# Nanobody design against a Bifidobacterium LytR/AlgR family regulator

The starting design was a 116-residue nanobody (VHH), modelled against a response regulator transcription factor of the LytR/AlgR family from Bifidobacterium. The target sequence may cover only one domain of the protein.

Target sequence: MRIPLADIRYLDVRRNYVTVHADRDYTVKRPLGEFEAELGDGFCRVGRAMIVNLRRIRCVGRSSVQLTDGTTLPLPRGAYEPLNRAIIDQT

Starting design: EVQLVESGGGQVETGGSLRLSCQASGSIDSIGMMAWFRQRPGKEREFVAVIQEMDGGWTYGSSVKGRFTISRDNAKSTVYLQMNSLKPEDTAVYYCRAWLHGRPSWGQGTQVTVSS

Predicted structure:
Amino acid sequence: MRIPLADIRYLDVRRNYVTVHADRDYTVKRPLGEFEAELGDGFCRVGRAMIVNLRRIRCVGRSSVQLTDGTTLPLPRGAYEPLNRAIIDQT
Amino acid sequence: EVQLVESGGGQVETGGSLRLSCQASGSIDSIGMMAWFRQRPGKEREFVAVIQEMDGGWTYGSSVKGRFTISRDNAKSTVYLQMNSLKPEDTAVYYCRAWLHGRPSWGQGTQVTVSS
Repeated sequence: MRIPLADIRYLDVRRNYVTVHADRDYTVKRPLGEFEAELGDGFCRVGRAMIVNLRRIRCVGRSSVQLTDGTTLPLPRGAYEPLNRAIIDQT
Repeated sequence: EVQLVESGGGQVETGGSLRLSCQASGSIDSIGMMAWFRQRPGKEREFVAVIQEMDGGWTYGSSVKGRFTISRDNAKSTVYLQMNSLKPEDTAVYYCRAWLHGRPSWGQGTQVTVSS
């Protein structure tokens, strides 16, 4: 992966294809878990199907997260608490 | 650029109450969450409370839950920390925090001293 980490807003997966949402979209056939391991502490797994760049979050609600560019993503059940904790623990 | 200004610190007796304010100014449209942290003497800075722009988005640290309340006034771009049932262990410098384009920004801090 040769996309700068700071350019990545979030990743999602559909039918075994991960889309990396950066300055443009890049879609590859790789497990989301491999990306999670590569991306490190600046990113947070959200449910089974998404990884979000913590530095791209504007605010978090109980059922959605809003990114700094205005994008709103749904939060799966139970994702609020660990995502909020990850943001708080960022120093 | 955003500026965070805390106020409302001071001295108070054990069992007393105090309300801290943090006013954000400048290019504040990017701010969607604000928090209070504190640094007690000889300790590392610790989380106190956070409030999110979205409804239902507040969380408290375990040591202050039930005694402190975070709130916001959107018209004034101000976040408050109502501190009740104060204890000497609450003596600290209290810092306002905001996330600006995903990056944390801090206020200068305001001293709270709780006497016996």

Residues are numbered sequentially along each chain, not by an antibody scheme. Every structure, gain, loss and neutral effect described here was computed rather than measured.

The nanobody lay across a target strand, Arg58 to Val60, and a helix carrying Asn84, Ile87 and Ile88. In CDR1, the backbones of Asp29 and Ile31 hydrogen-bonded to target Arg58, while Met33 rested against target Ile57 and Ile87. In CDR2, Glu53 formed a salt bridge with target Arg58, Gln52 and Thr59 bonded to target Asn84, and Met54 stretched across the strands. Framework Phe47 and CDR3 Trp99 met the helix. Each variant was compared with the parent sequence, the best design up to that point.

## 1. V50I + G57D + R97Y + P104D

Consider V50I + G57D + R97Y + P104D, which was predicted to leave binding about where it was. Binder Ile50 reached target Ile88, Asp104 gained a salt bridge with target Arg55, and Asp57 stayed peripheral. Binder Tyr97 leaned on target Thr91, giving up the arginine's bond to the target Gln90 backbone. Binder Trp99 gained contacts, but Met33, Glu53 and Thr59 lost some, so the changes may have cancelled. The parent sequence was kept.

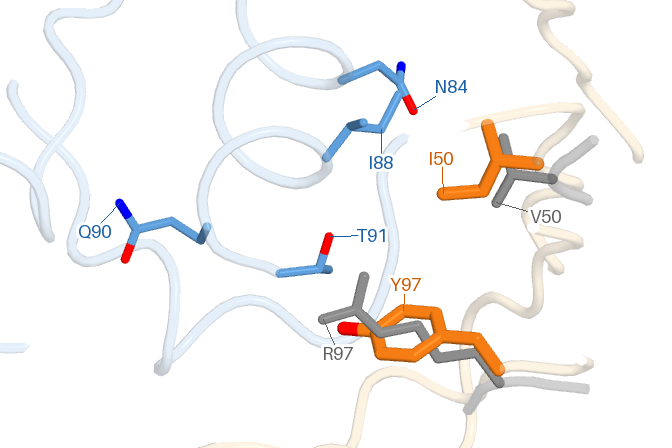
R97Y and V50I near target Asn84, Ile88, Gln90 and Thr91, with old side chains gray, new ones orange and target residues blue. Each close-up shows one of several predicted models, with close polar atoms joined by dashes; the text goes by what most predictions agree on, which may be fewer bonds.

## 2. M33L

M33L probably impaired binding severely, according to the model. Binder Met33 had nestled against target Ile57 and Ile87, whereas leucine only grazed target Arg58 and Ile87. Binder Met54 also lost contact with target Val60. Leucine is hydrophobic too, but shorter and branched, so this spot seemed to need methionine's reach and flexibility. The variant was dropped.

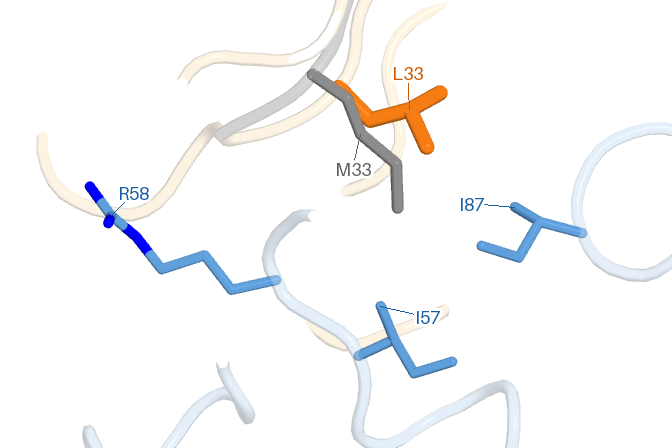
M33L beside target Ile57, Arg58 and Ile87.

## 3. R97Y

For R97Y alone, the model expected binding to hold roughly steady. The tyrosine exchanged a bond to the target Gln90 backbone for contact with target Ile88 and Thr91, including a hydrogen bond to the latter. Binder Trp99 gained bonds to the target backbone, but binder Met33 left target Ile57 and binder Thr59 lost its bond to target Asn84. This looked like an even trade, and the parent sequence stayed.

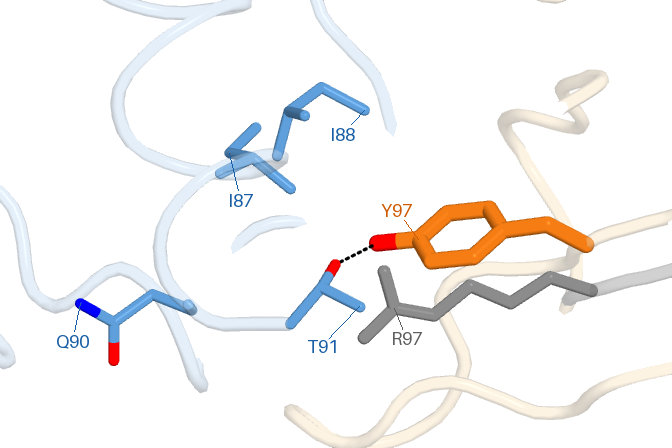
R97Y with target Ile87, Ile88, Gln90 and Thr91.

## 4. M54W

Bottom line on M54W: improved predicted binding. Binder Met54 had touched target Cys59, Val60, Gly61, Ser64 and Gln66, while tryptophan kept only Cys59 and Gln66. Binder Met33 gained contact with target Arg58 and Cys59, and binder Ile31 lost its backbone bond to that arginine. The broad indole ring may have covered its patch well, or Met33 may have seated better, but the contacts did not settle why. This variant became the parent sequence.

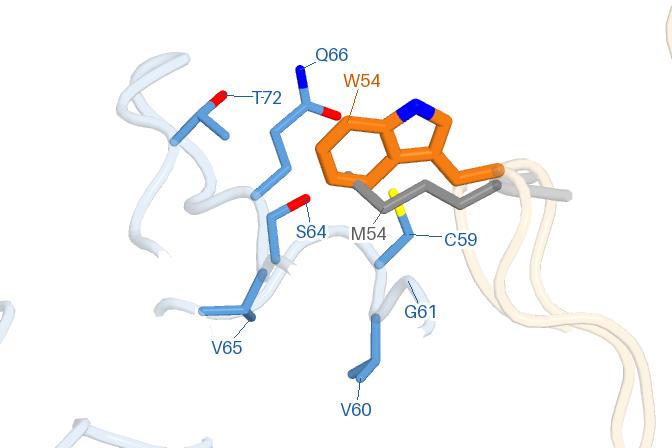
M54W over target Cys59, Val60, Gly61, Ser64 and Gln66.

## 5. G102N

G102N rendered the binder much less potent at binding the target in the prediction. Binder Gly102, in CDR3, had lightly brushed target Leu54, Arg55, Ile57 and Thr68, and asparagine made similarly faint contact with target Ala6, Arg55 and Arg56. Binder Gly32 and His101 even gained hydrogen bonds, so the contacts did not explain the loss. The loop may have needed a backbone shape that glycine adopts most easily. The substitution was not kept.

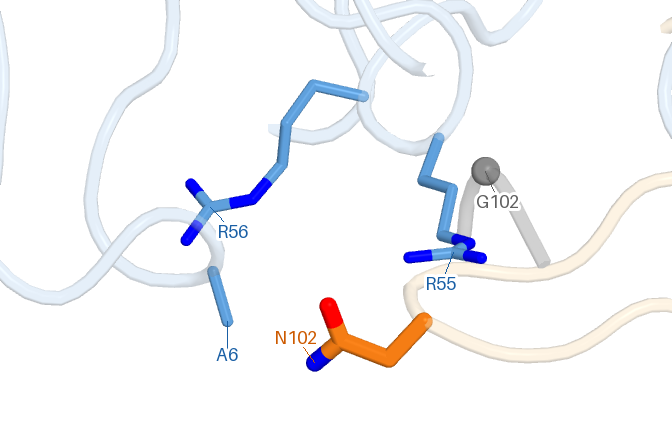
G102N near target Ala6, Arg55 and Arg56, with the old binder laid onto the new pose.

## 6. D55E + T59V + R97P + G102L

Consider D55E + T59V + R97P + G102L, which was expected to worsen binding greatly. Binder Glu55 lost the aspartate's bond to the target Arg62 backbone. Binder Val59 still touched target Asn84 but had no hydroxyl to bond with it, and Pro97 gave up the arginine's bonds to the backbone of target Gln90 and Thr91. New contact between binder Leu102 and target Leu54 and Arg55 apparently could not compensate. No single substitution could be blamed, and none was carried forward.

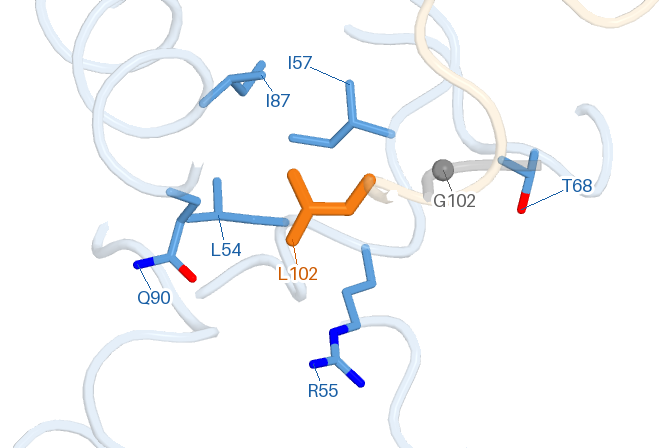
G102L with target Leu54, Arg55, Ile57 and Thr68.

## 7. M33G + H101W + R103K + P104L

M33G + H101W + R103K + P104L probably impaired binding badly, and the model could not place the binder reliably. The altered CDR3 positions had made only glancing contact, whereas binder Met33 had lain against target Ile57, Arg58, Cys59 and Ile87. Removing that side chain was the likeliest cause, though this variant did not isolate it. The parent sequence stood.

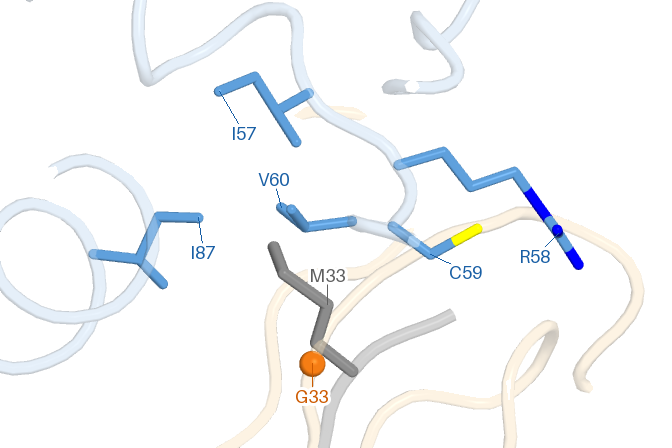
M33G near target Ile57, Arg58, Cys59 and Ile87, with the variant laid onto the parent's pose.

## 8. E53W + D55Q + W58Y + G102Y

For E53W + D55Q + W58Y + G102Y, the model expected binding to fall steeply and found no dependable arrangement for the complex. Tryptophan could not reproduce binder Glu53's salt bridge with target Arg58. Binder Asp55, which had bonded to the target Arg62 backbone, was replaced too, as were the lightly engaged Trp58 and Gly102. Any of these might have contributed, and all were discarded.

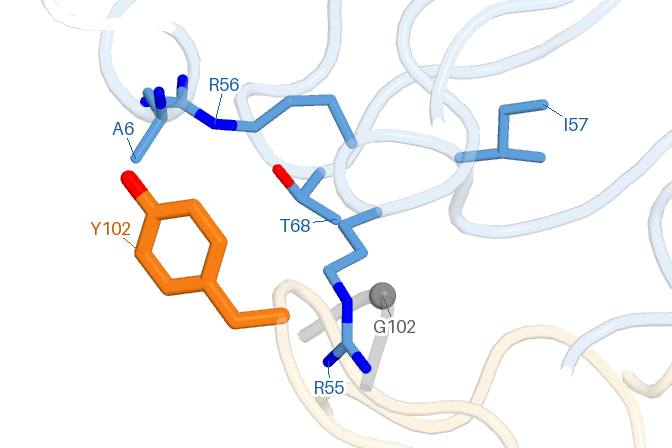
G102Y near target Arg55, Arg56, Ile57 and Thr68, with the variant laid onto the parent's pose.

## 9. G32S

Bottom line on G32S: far poorer predicted binding, with the binder's position left uncertain. Binder Gly32 had only skimmed target Arg58 and Cys59. That even serine was so costly suggested either little room beside the strand or a CDR1 backbone shape that depended on glycine. The glycine was retained.

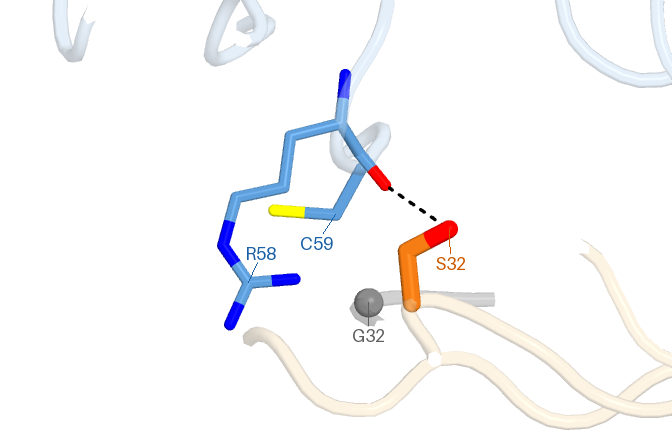
G32S beside target Arg58 and Cys59.

## 10. S30F

S30F rendered the binder far less potent in the model. Phenylalanine lay against target Arg58, which the serine had scarcely reached, but over in CDR2, binder Gly56 lost its backbone bond to target Arg62. An aromatic ring can pair well with arginine, yet here it may have shifted the binder out of register. The variant was set aside.

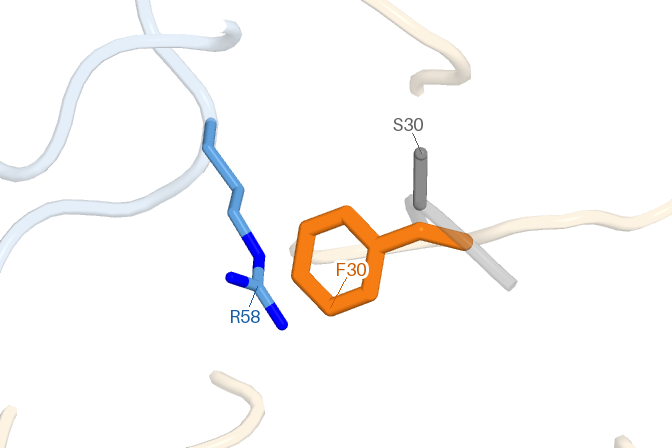
S30F next to target Arg58.

## 11. I31E + M33F + D55Y + G102W

Consider I31E + M33F + D55Y + G102W, which was predicted to weaken binding sharply and yielded no trustworthy complex. Glutamate at binder position 31 might have suited nearby target Arg58. However, bulky rings replaced binder Met33 at the hydrophobic patch, Asp55 beside target Arg62, and Gly102. Crowding was plausible but could not be traced to one position. The parent sequence was unchanged.

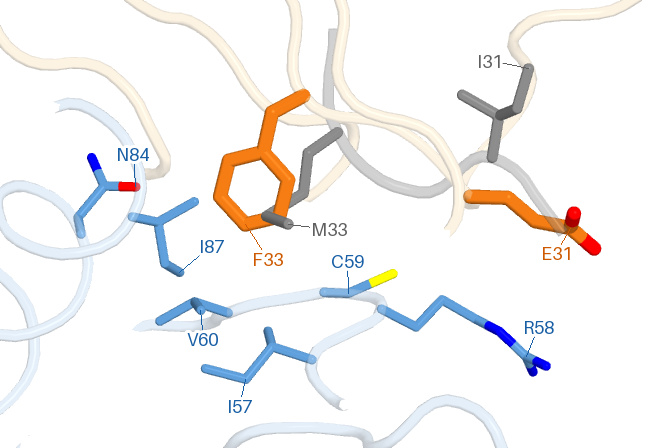
M33F and I31E near target Ile57, Arg58, Cys59 and Ile87.

## 12. G32D + Q52L + T59H + R97M

G32D + Q52L + T59H + R97M probably impaired binding heavily, as the model reached no convincing placement. Binder Gln52 had bonded to the target Val60 backbone and to target Asn84, which leucine's side chain cannot do. The bonding side chains of binder Thr59 and Arg97 were also replaced. Given the G32S result, losing binder Gly32 might alone have sufficed. Nothing was carried forward.

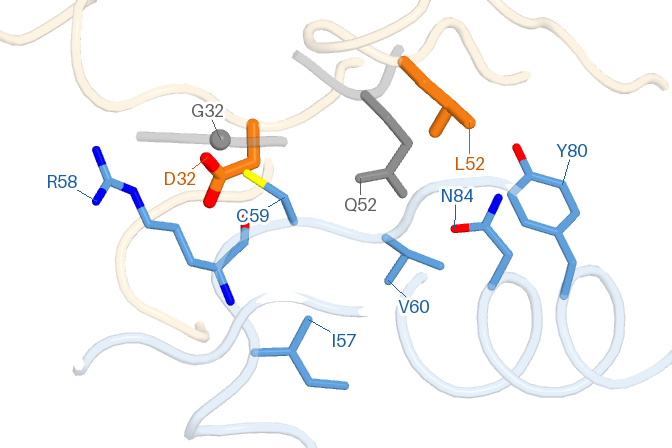
Q52L and G32D near target Arg58, Cys59, Val60 and Asn84.

## 13. M33G

For M33G alone, the model expected binding to drop a long way, and it could not dock the binder with confidence. Glycine left no side chain to fill the space against target Ile57, Arg58, Cys59 and Ile87. This substitution was therefore enough to account for variant 7, and it again pointed to binder Met33 as an anchor. The methionine stayed.

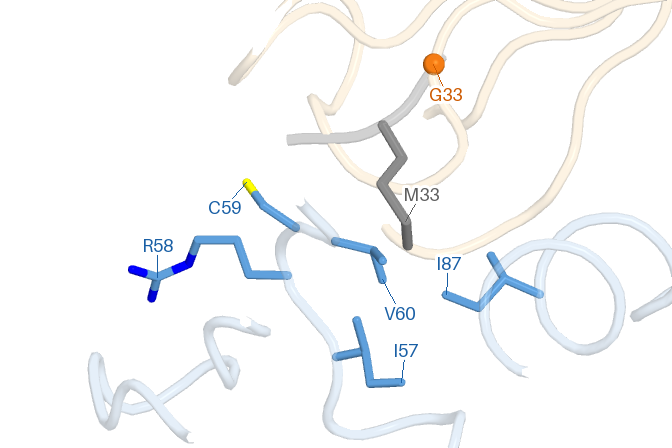
M33G with target Ile57, Arg58, Cys59, Val60 and Ile87.

## 14. G32E + M33Y + G56E + R103Y

Bottom line on G32E + M33Y + G56E + R103Y: much poorer predicted binding and no reliable binding orientation. Binder Gly32 and Met33 had each already proved sensitive. Binder Gly56 had made backbone bonds to target Arg62 and Tyr80, which a glutamate might have disturbed, while Arg103 had been marginal. The effects could not be separated, and the variant was dropped.

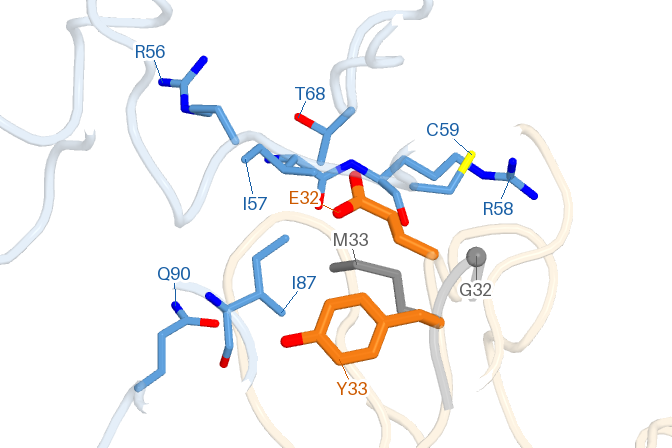
M33Y and G32E near target Ile57, Arg58, Cys59 and Ile87, with the variant laid onto the parent's pose.

## 15. R97Y

R97Y, now made alongside Trp54, rendered the binder much less potent in the prediction. Tyrosine touched target Thr91 but lost the arginine's bonds to the backbone of target Gln90 and Thr91. Binder Trp99 gained a bond to the target Ile57 backbone, while binder Met33 came away from target Ile57, Arg58 and Cys59. The same substitution had been neutral alongside Met54, where tyrosine also bonded to target Thr91 and touched Ile88. Here it seemed to cost more and return less, so it was not adopted.

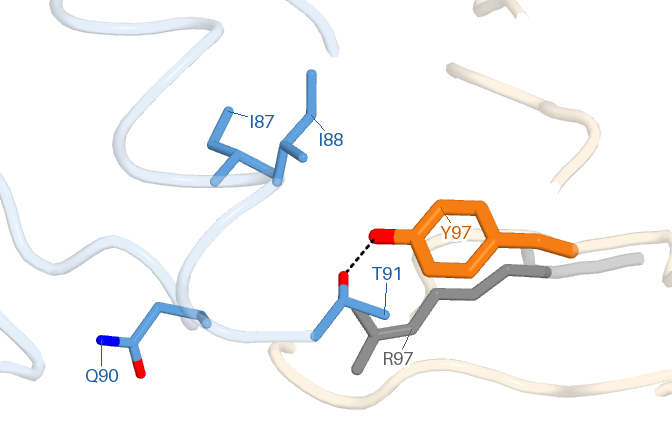
R97Y beside target Ile87, Ile88, Gln90 and Thr91.

## 16. D29W + G32Y + T59Q + H101W

Consider D29W + G32Y + T59Q + H101W, which was expected to reduce binding drastically and left the complex poorly defined. Large rings replaced binder Asp29 and Gly32 near target Arg58, and His101 near target Arg55 and Thr68. Glutamine replaced binder Thr59, a bonding partner of target Asn84. The loss of Gly32 was again a suspect, though not isolated. The parent sequence remained.

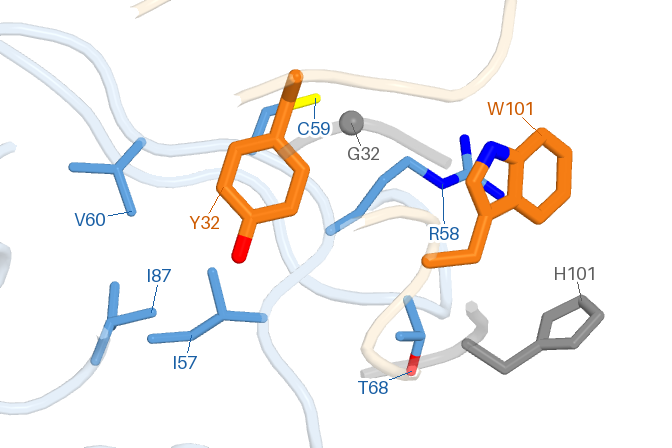
G32Y and H101W near target Ile57, Arg58, Cys59 and Thr68.

## 17. I31V + Q52H + W54M + R97T

I31V + Q52H + W54M + R97T probably improved binding, by the model's estimate. Binder Val31 restored the backbone bond to target Arg58. Binder His52 kept glutamine's bonds to the target Val60 backbone and Asn84 while adding ring contact with target Tyr80. Binder Met54 spread across target Cys59 to Gly61 and Ser64 to Gln66. Binder Thr97 made no lasting contact and Met33 lost target Arg58 and Cys59, but framework Phe37 reached target Thr91, and Asp55 and Trp58 gained backbone bonds. The credit belonged to the combination, which was kept.

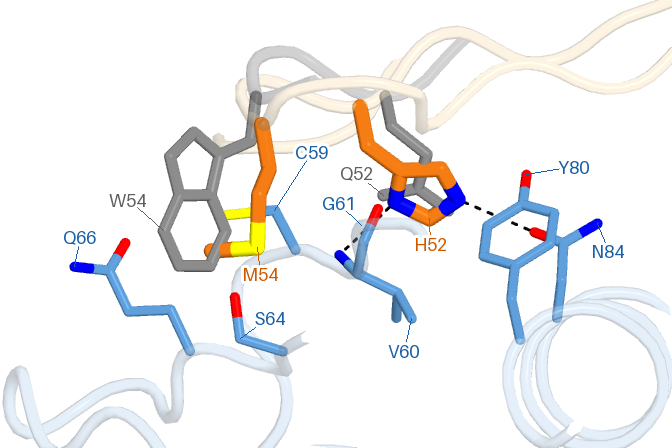
W54M and Q52H with target Cys59, Val60, Gly61, Ser64, Gln66, Tyr80 and Asn84.

## The resulting design and what the target favors

Variant 17 was the best design overall, with a confidently modelled interface and better predicted binding than the start. Because position 54 had returned to methionine, its net changes were I31V + Q52H + R97T.

Final sequence: EVQLVESGGGQVETGGSLRLSCQASGSIDSVGMMAWFRQRPGKEREFVAVIHEMDGGWTYGSSVKGRFTISRDNAKSTVYLQMNSLKPEDTAVYYCTAWLHGRPSWGQGTQVTVSS

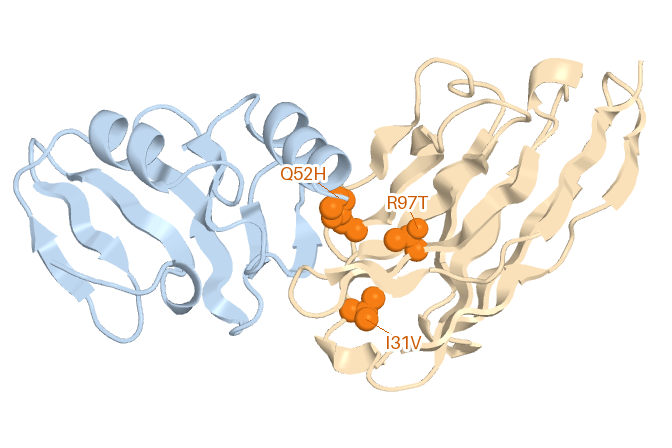
The whole final complex, with the target pale blue, the binder pale orange and side chains that differ from the start shown as orange spheres.

The predictions favored a CDR1 fitted closely to the target strand, with backbone bonds from binder positions 29 and 31 to target Arg58, glycine at 32, and methionine at 33 reaching target Ile57 and Ile87. In CDR2 they favored a hydrogen-bonding side chain at 52, with histidine in the best design, and a large hydrophobic one, methionine or tryptophan, at 54. The best design also kept binder Glu53 paired with target Arg58, Thr59 bonded to target Tyr80 and Asn84, and backbone bonds from positions 55, 56 and 58 to target Arg62.

Binder aromatics Phe37, Phe47, Trp99 and Trp106 covered the target surface around Ile88 and Thr91. Binder position 97 needed no direct contact, and tolerance for tyrosine there depended on the background. The predictions argued against replacing binder Gly32, Met33 or Gly102, and against a bulky ring at position 30, even where a substitution added new contacts.